Q: The target is a transglycosylase SLT domain-containing protein from an Altiarchaeales archaeon.

Target sequence: MAVKITQGCQEREREIREFIEEHSNIFDIDPNLVRALITQESRFKAEAVSPTGAYGLGQFTGIGARQVQNIAAMSDCPDSLELDTFAKQDASQPDVGIKAICATLWWLFNKKYGRVEDKRVQLEAVLTFYNSGGRPAALVVKHGGHDKALPFIEEMPSRYKSQSERYAPEVALWYIAWHELLKPQTTPIQTKLPHDPFIREDHTSLDVRYRALIESLRLLGAEDDDVDVMIDIREGATEVTLIVPGEFFSHVRN

Starting nanobody, numbered sequentially: QVQLQESGGGLVQPGGSLRLSCAASGRTSGILGMSWFRQAPGKEREFVAVALWIDGITFYADSVQGRFTVSRDDAKNTVYLQMNSLKPEDTAVYYCAIKILGSGGSIEEYWGQGTQVTVSA

Structure prediction before any mutation:
């Protein structure tokens, strides 16, 4: 699976970057991890509301909002202002919504999983908890990583699963991508991660179908800068995969 | 601290093959990925390939896609770059880099010293 930070995500991130930098600094969380989590949850669409009632940049539920209030009550919480009355709908406000994300991550890293010594295992447990709760995250810790825990997570009742059992690895990929995009650049060592899959030599036919697919998504309400296209070319076939928020589909080439 | 040990560079004729290795030692818990970069004389350093520990994902620069293969050995914390169908334009110093989680959970980056690959008739 390839990941690409779209132009739309980058533009929306720039509009709220100040809040990300401020609150991540206060809570001592890497701002690119905050960006990664917001990318996975909402693609930086502050007004996002899921079918199950999760709100805002961090897709807070009522349970998540209650946890934020509990964190705000801790004597060592770095900044409790406005979090003691945090409701899930407040997650749509970038300032307090990002603060709530940072407070939640601070609690997960420093309290819930503060004793996990392997940093990758700790990150994977934190991310798994954020999406799926304590039981799947406990398996990540118990088995020493998400990849080792995955067979046991797959056996859990569906109420403990997200739409993607790959949430933690996907957020970690976003984390690396934001790190590469925003790290200070120095000549000559500046490099970029590859983006875009390649298009086969017969681009005219693919280009026409690609534009038709994009136009169809626009008519269905997808924004131009939120659509990402990957061409996955396998032996004897060409597929076009479109990545849209929460959905994608493929088209088999003739 | 993380130390990177590169090996496998050398002189080869066009169309030939080489296999580079990069072994990480020291503090190796928390590896997110290991990558290869190269720098030809008078040019900027450019990305070649990456092996991510996440799901075994690999990425390649367009100029090497289909000719180079990156692989890893998790037990040895080592990444390999198999370079086939080498061309004179592949001549460069090849560098290994690692992304690893540090204290506080932030991403840290370490680089090797580089190994020379020369493709010449």
């Amino acid at each position: 699976m390839a990941v690409k930070i779209t132009q739309g995500c980058q533009e929306r991130e720039r509009e709220i970057r100040e809040f990300i930098e401020e609150h991540s600094n206060i809570f001592d969380i890497d701002p690119n991890l905050v960006r990664a989590l917001i990318t996975q949850e909402s693609r930086f669409k502050a007004e996002a509301v899921s079918p199950t009632g999760a709100y805002g940049l961090g897709q807070f539920t009522g349970i998540g909002a209650r946890q934020v209030q509990n964190i705000a009550a801790m004597s060592d919480c770095p900044d409790s202002l406005e979090l003691d009355t945090f409701a899930k709908q407040d997650a749509s406000q970038p300032d307090v919504g990002i603060k709530a994300i940072c407070a939640t991550l601070w609690w997960l890293f420093n309290k819930k999983y503060g004793r996990v010594e392997d940093k990758r295992v700790q990150l994977e447990a934190v991310l798994t908890f954020y999406n799926s709760g304590g039981r799947p995250a406990a398996l990540v810790v118990k088995h020493g990583g998400h990849d080792k825990a995955l067979p046991f997570i797959e056996e859990m009742p569906s109420r403990y699963k997200s739409q993607s059992e790959r949430y933690a690895p996907e957020v970690a990929l976003w984390y690396i991508a934001w790190h590469e995009l925003l790290k200070p650049q120095t000549t000559p060592i500046q490099t970029k991660l590859p983006h875009d899959p390649f298009i086969r030599e017969d681009h005219t036919s693919l280009d026409v179908r690609y534009r038709a697919l994009i136009e169809s998504l626009r008519l269905l309400g997808a924004e131009d800068d939120d659509v990402d296209v990957m061409i996955d070319i396998r032996e004897g076939a060409t597929e076009v995969t479109l990545i849209v928020p929460g959905e994608f589909f493929s088209h088999v080439r003739n | 601290q993380v130390q990177l040990q590169e090996s496998g560079g050398g002189l080869v004729q066009p169309g030939g093959s080489l296999r580079l290795s990069c072994a990480a030692s020291g503090r190796t818990s928390g590896i997110l990925g290991m990558s290869w970069f190269r720098q030809a004389p008078g040019k900027e350093r450019e990305f070649v390939a990456v092996a991510l520990w996440i799901d075994g994902i690999t990425f390649y620069a367009d100029s090497v896609q289909g000719r180079f293969t990156v692989s890893r050995d998790d037990a040895k914390n080592t990444v390999y770059l198999q370079m086939n169908s080498l061309k004179p334009e592949d001549t460069a110093v090849y560098y290994c880099a690692i992304k690893i989680l540090g204290s506080g959970g932030s991403i840290e980056e370490y680089w090797g010293q580089g190994t020379q690959v020369t493709v010449s008739a």

A: None of these binders has been made or tested, so all structures and binding effects are predictions.

Q: The nanobody's Ile107, in CDR3, rests against the target's Tyr175, Ile176 and His179. What does p.Ile107Ala do?

A: It is predicted to weaken binding greatly, and no reliable binding pose emerges. Alanine's methyl group is probably too small to cover this largely hydrophobic patch. The starting design remains the current lead.

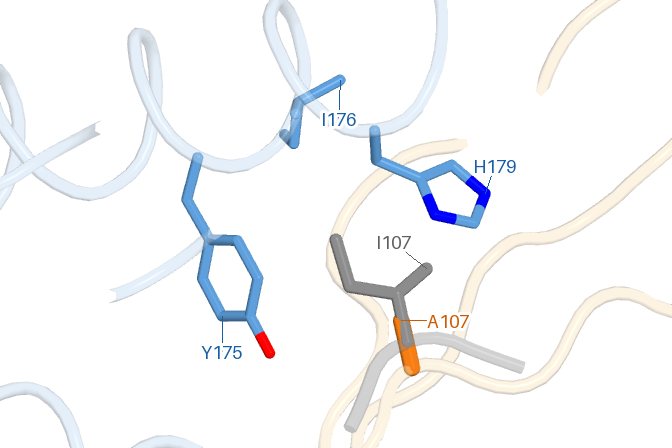
The p.Ile107Ala variant on the earlier pose, with the old side chain gray, the new one orange and target Tyr175, Ile176 and His179 blue. In every panel, a dashed line is a polar contact in that particular model; the text counts only contacts that most of the models share.

Q: In CDR2, Leu52 grazes the target's Leu173, while Gly102 in CDR3 has no stable partner. What about p.Leu52Ile with p.Gly102Ser?

A: The variant ranks lower and is set aside. The pose shifts, Ile52 sits more firmly against Leu173, and Ser102 brushes target Lys119. These contacts do not explain the decline.

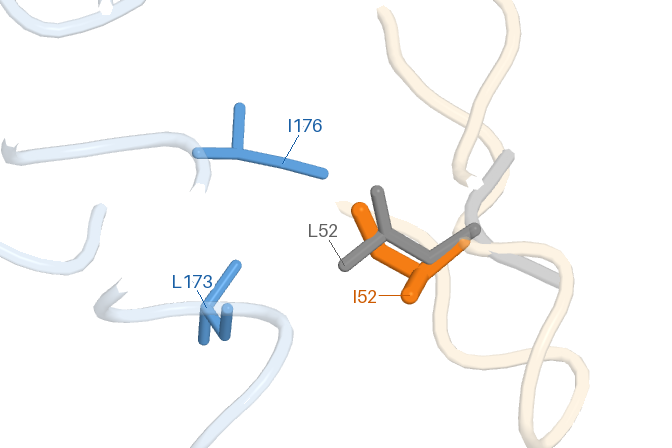
Mutation p.Leu52Ile near target Leu173 and Ile176, with the old binder on the new pose.

Q: Ser29 in CDR1 skims the target's Asp118 and Lys119, and Leu101 in CDR3 lies against its Lys119, Leu123 and Tyr175. How do p.Ser29His and p.Leu101Gln fare?

A: Predicted affinity is far lower, so both are dropped. The binder has no dependable pose. A polar amide may suit Leu101's greasy surroundings poorly, though the histidine could also contribute.

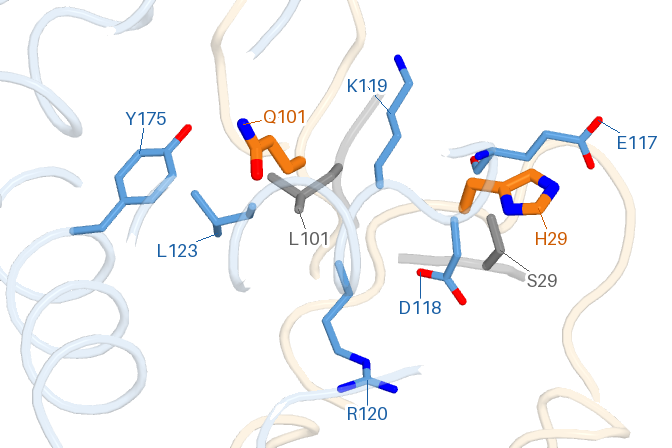
Mutations p.Leu101Gln and p.Ser29His beside target Asp118, Lys119, Leu123 and Tyr175.

Q: Leu32 in CDR1 leans on the target's Ile176. What happens with p.Leu32Val?

A: It is predicted to be harmful, and leucine stays. Val32 meets target Arg120 instead, in a shifted pose. Despite gains elsewhere, the binder's Ile107 loses Ile176 and its Lys99 no longer nestles against Glu180. Valine may be too short to hold the original arrangement.

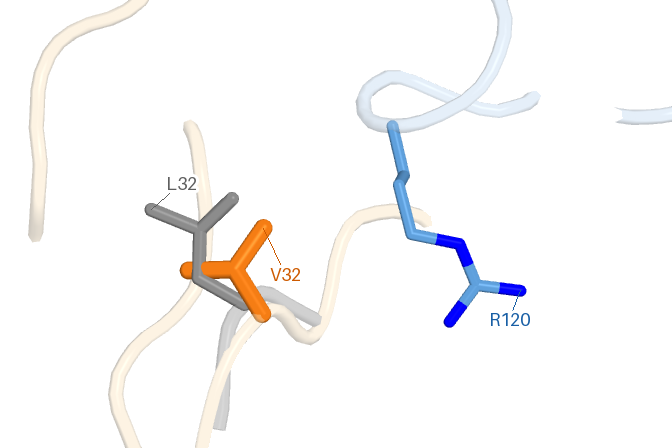
Mutation p.Leu32Val beside target Arg120, with the old binder on the new pose.

Q: Asp55 in CDR2 forms a salt bridge with target Arg166 and touches Pro169. Ser106 in CDR3 lightly contacts target Asp30 and Tyr175. What comes of p.Asp55Gly plus p.Ser106Arg?

A: The pair is predicted to strengthen binding and becomes the current lead. As the pose adjusts, Arg106 makes a salt bridge with target Asp28 and lies against Asp30, while Gly55 just reaches Asp147. Placing a positive charge by this acidic loop may help, as may removing a negative one near Asp147; the effects cannot be separated.

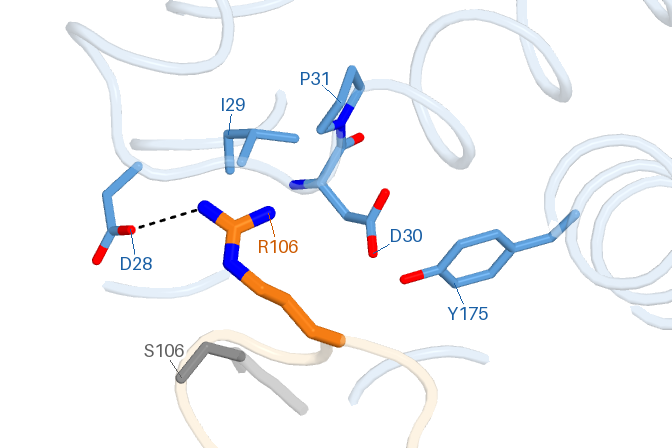
Mutation p.Ser106Arg beside target Asp28, Ile29 and Asp30.

Q: The binder's Leu101 now contacts the target's Lys119, Arg120 and Leu123. And p.Leu101Ile?

A: It is expected to enhance affinity and joins the current lead. Ile101 keeps the same partners, but the pose moves: binder Leu52 settles against Leu173, and Ile54 trades Ala172 for Glu124 and His146. Branching closer to the backbone may seat the binder better while preserving hydrophobic contact.

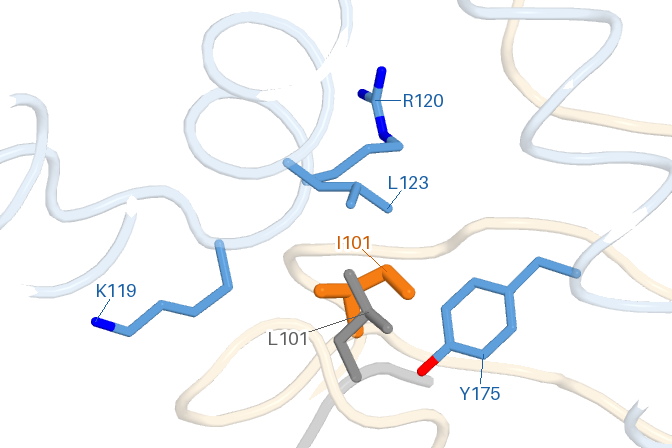
Mutation p.Leu101Ile among target Lys119, Arg120, Leu123 and Tyr175.

Q: With Ile101 in that spot and Ser103 of CDR3 glancing off target Lys119, what do p.Ile101Gln and p.Ser103Tyr do?

A: This variant ranks far lower and is discarded. No credible pose is found. Glutamine again looks a poor match for the nonpolar surface, although the bulky tyrosine could share the blame.

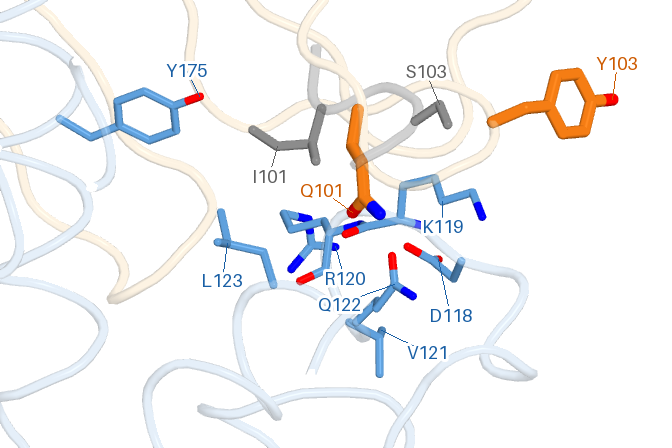
Mutations p.Ile101Gln and p.Ser103Tyr on the earlier pose, near target Lys119, Arg120 and Leu123.

Q: The binder's Leu32 touches target Ile176, and its Ile57, in CDR2, covers Pro169 and Leu173. How about p.Leu32Met with p.Ile57Val?

A: They are expected to reduce affinity, leaving the current lead unchanged. Met32 reaches Ala172 as well as Ile176, but Val57 has no lasting contact. In the altered pose, binder Leu52 loses Leu173, and Ile54 returns to Ala172 from Glu124 and His146. Thinner hydrophobic coverage by CDR2 is a plausible cause.

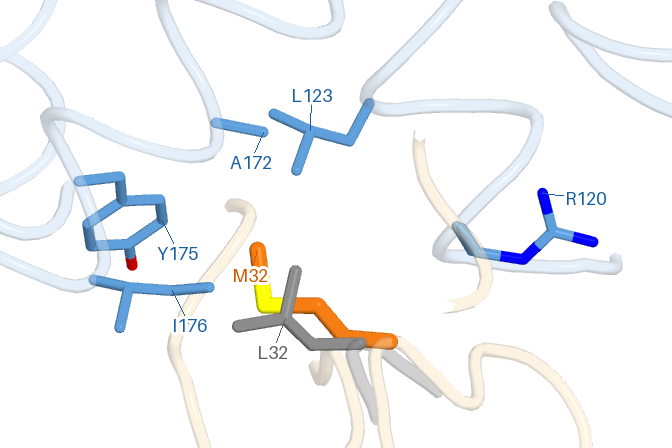
Mutation p.Leu32Met near target Ala172 and Ile176, with the old binder on the new pose.

Q: What about p.Ile57Tyr, at that same contact with target Pro169 and Leu173, together with p.Ile101Glu, by Lys119, Arg120 and Leu123?

A: The combination is predicted to be very harmful and is not kept. It yields no trustworthy pose. Despite the basic neighbors, position 101 seems to need nonpolar contact with their carbon stems and Leu123. Tyrosine might also crowd its site.

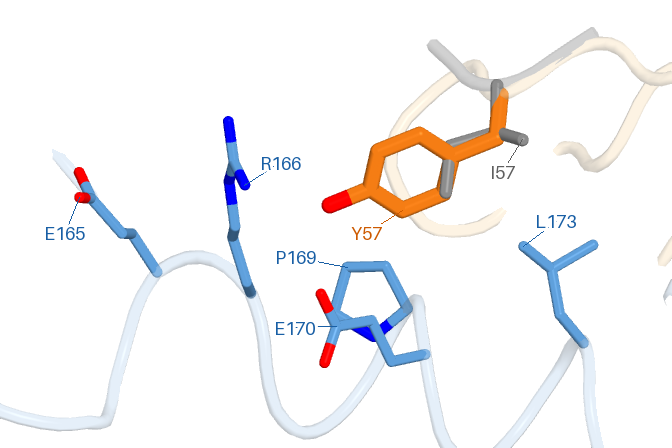
The p.Ile57Tyr mutation on the earlier pose, near target Pro169, Glu170 and Leu173.

Q: Gly56 in CDR2 sits at the edge of target Asp147, and binder Ile101 still meets Lys119, Arg120 and Leu123. What follows from p.Gly56Leu and p.Ile101Trp?

A: Predicted affinity is lower, so neither carries forward. Leu56 presses against Asp147, and Trp101 spreads across Phe109, Lys119, Leu123 and Tyr175, hydrogen bonding to the tyrosine. However, the binder moves: its Ile31 loses a backbone hydrogen bond to Arg120, and Ile54 exchanges His146 and Ala168 for Arg120 and Ala172. Either larger side chain may displace the loops.

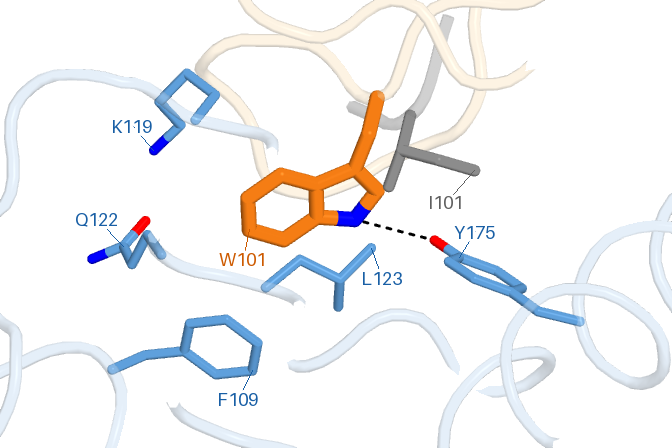
Mutation p.Ile101Trp near target Phe109, Lys119, Leu123 and Tyr175, with the old binder on the new pose.

Q: Binder Leu52 rests on target Leu173. Binder Arg106 touches Asp30 and holds Asp28 through a salt bridge and a hydrogen bond to its backbone. What of p.Leu52Val with p.Arg106His?

A: This variant ranks higher and takes over as the current lead. Val52 retains Leu173. His106 hydrogen bonds to Asp28's backbone and side chain and lies against Ile29 and Asp30, so a salt bridge seems dispensable. Binder Leu32 gains Ala172 and Tyr175, and Val50 gains Ile176, though Ile57 loses Leu173 and Ile101 loses Arg120. The smaller residues may allow a snugger fit, but neither can be credited alone.

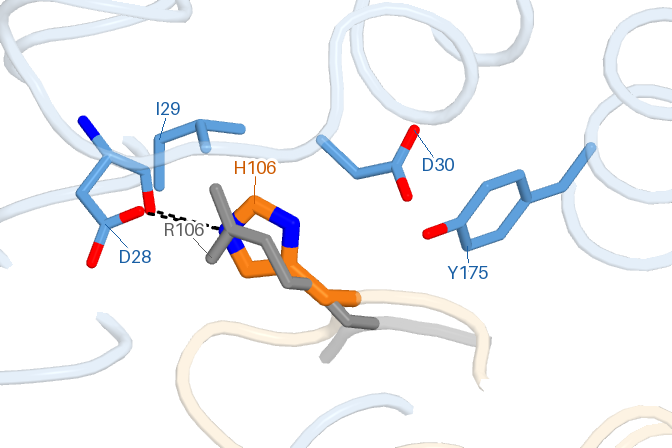
Mutation p.Arg106His beside target Asp28, Ile29 and Asp30.

Q: The binder's Ile107 now contacts target Tyr175 and His179, while its backbone hydrogen bonds to Asp30 and Tyr175. What is the effect of p.Ile107Pro?

A: It is expected to reduce affinity sharply, so isoleucine stays. Pro107 touches Asp30 and Tyr175 in a shifted pose, but the hydrogen bonds and the His179 contact disappear. Proline lacks a backbone NH and, like alanine, has less reach than isoleucine; both features probably matter.

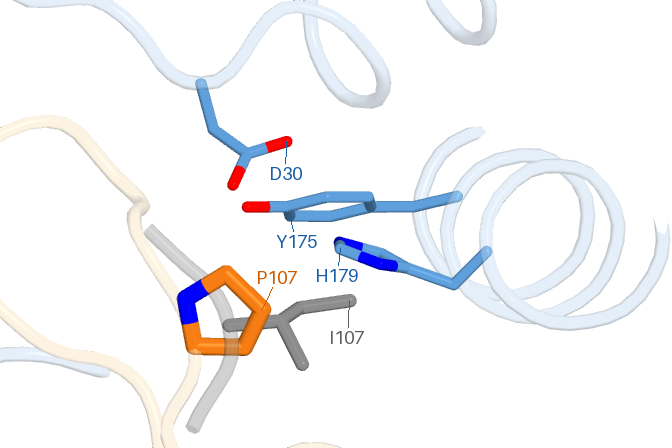
Mutation p.Ile107Pro near target Asp30, Tyr175 and His179.

Q: Gly104 in CDR3 loosely borders the target's Asp28, Ile29, Asp30 and Phe109. How does p.Gly104Asn compare?

A: It is predicted to be harmless but no real improvement, and is not adopted. Asn104 hydrogen bonds to target Asp28 and Asn110, perhaps only repaying the cost of shedding water.

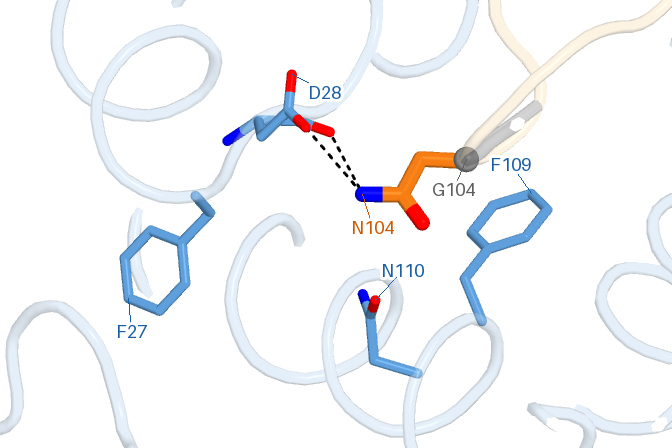
Mutation p.Gly104Asn near target Asp28 and Asn110, with the old binder on the new pose.

Q: Gly30 in CDR1 skirts target Asp118 and Arg120. What if p.Gly30Ser accompanies p.Gly104Asp, at that loose contact with Asp28 and its neighbors?

A: Predicted affinity is about the same, and the current lead stands. Ser30 adds a faint touch of Lys119, while Asp104 finds no steady partner. Binder Ile101 regains Arg120, but His106's hydrogen bond to the Asp28 backbone and Ile107's to Tyr175 are lost. Both mutated positions appear peripheral.

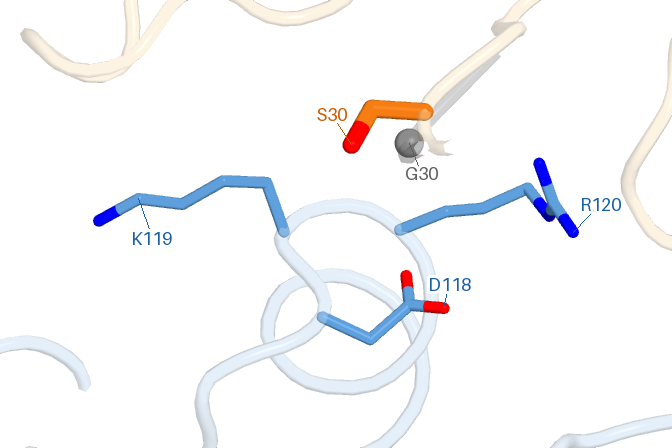
Mutation p.Gly30Ser beside target Asp118, Lys119 and Arg120.

Q: Which design is best overall?

A: The one carrying p.Leu52Val, p.Asp55Gly, p.Leu101Ile and p.Ser106His relative to the start. Its predicted affinity is far higher, and its interface is modelled with confidence.

Final sequence: QVQLQESGGGLVQPGGSLRLSCAASGRTSGILGMSWFRQAPGKEREFVAVAVWIGGITFYADSVQGRFTVSRDDAKNTVYLQMNSLKPEDTAVYYCAIKIIGSGGHIEEYWGQGTQVTVSA

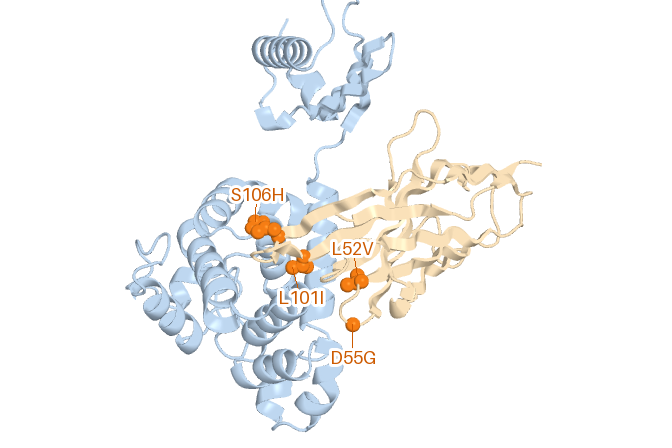
The whole final complex, with the target pale blue, the binder pale orange and changed side chains as orange spheres.

Q: What does this target want from a binder?

A: The predictions favor medium-sized hydrophobic side chains along the target helix from Ala168 to His179, supplied by Leu32, Val50, Val52, Ile54, Ile57 and Ile107. Position 107 needs both bulk and, apparently, an ordinary hydrogen-bonding backbone. Against the target's Lys119 and Leu123, isoleucine is the preferred residue at binder position 101.

Polar contacts frame this core. Binder position 106 favors a hydrogen-bond donor such as histidine facing Asp28, glycine at 55 fits beside Asp147, and binder Lys99 and Glu109 form salt bridges with target Glu180 and Lys183, respectively.

The predictions argue against alanine or proline at 107 and valine at 32. Glutamine, glutamate or tryptophan at 101, and valine or tyrosine at 57, also look unfavorable, though each appears only alongside another mutation. Extra contacts at the rim are expected to add little, and preserving the core's fit seems to matter more.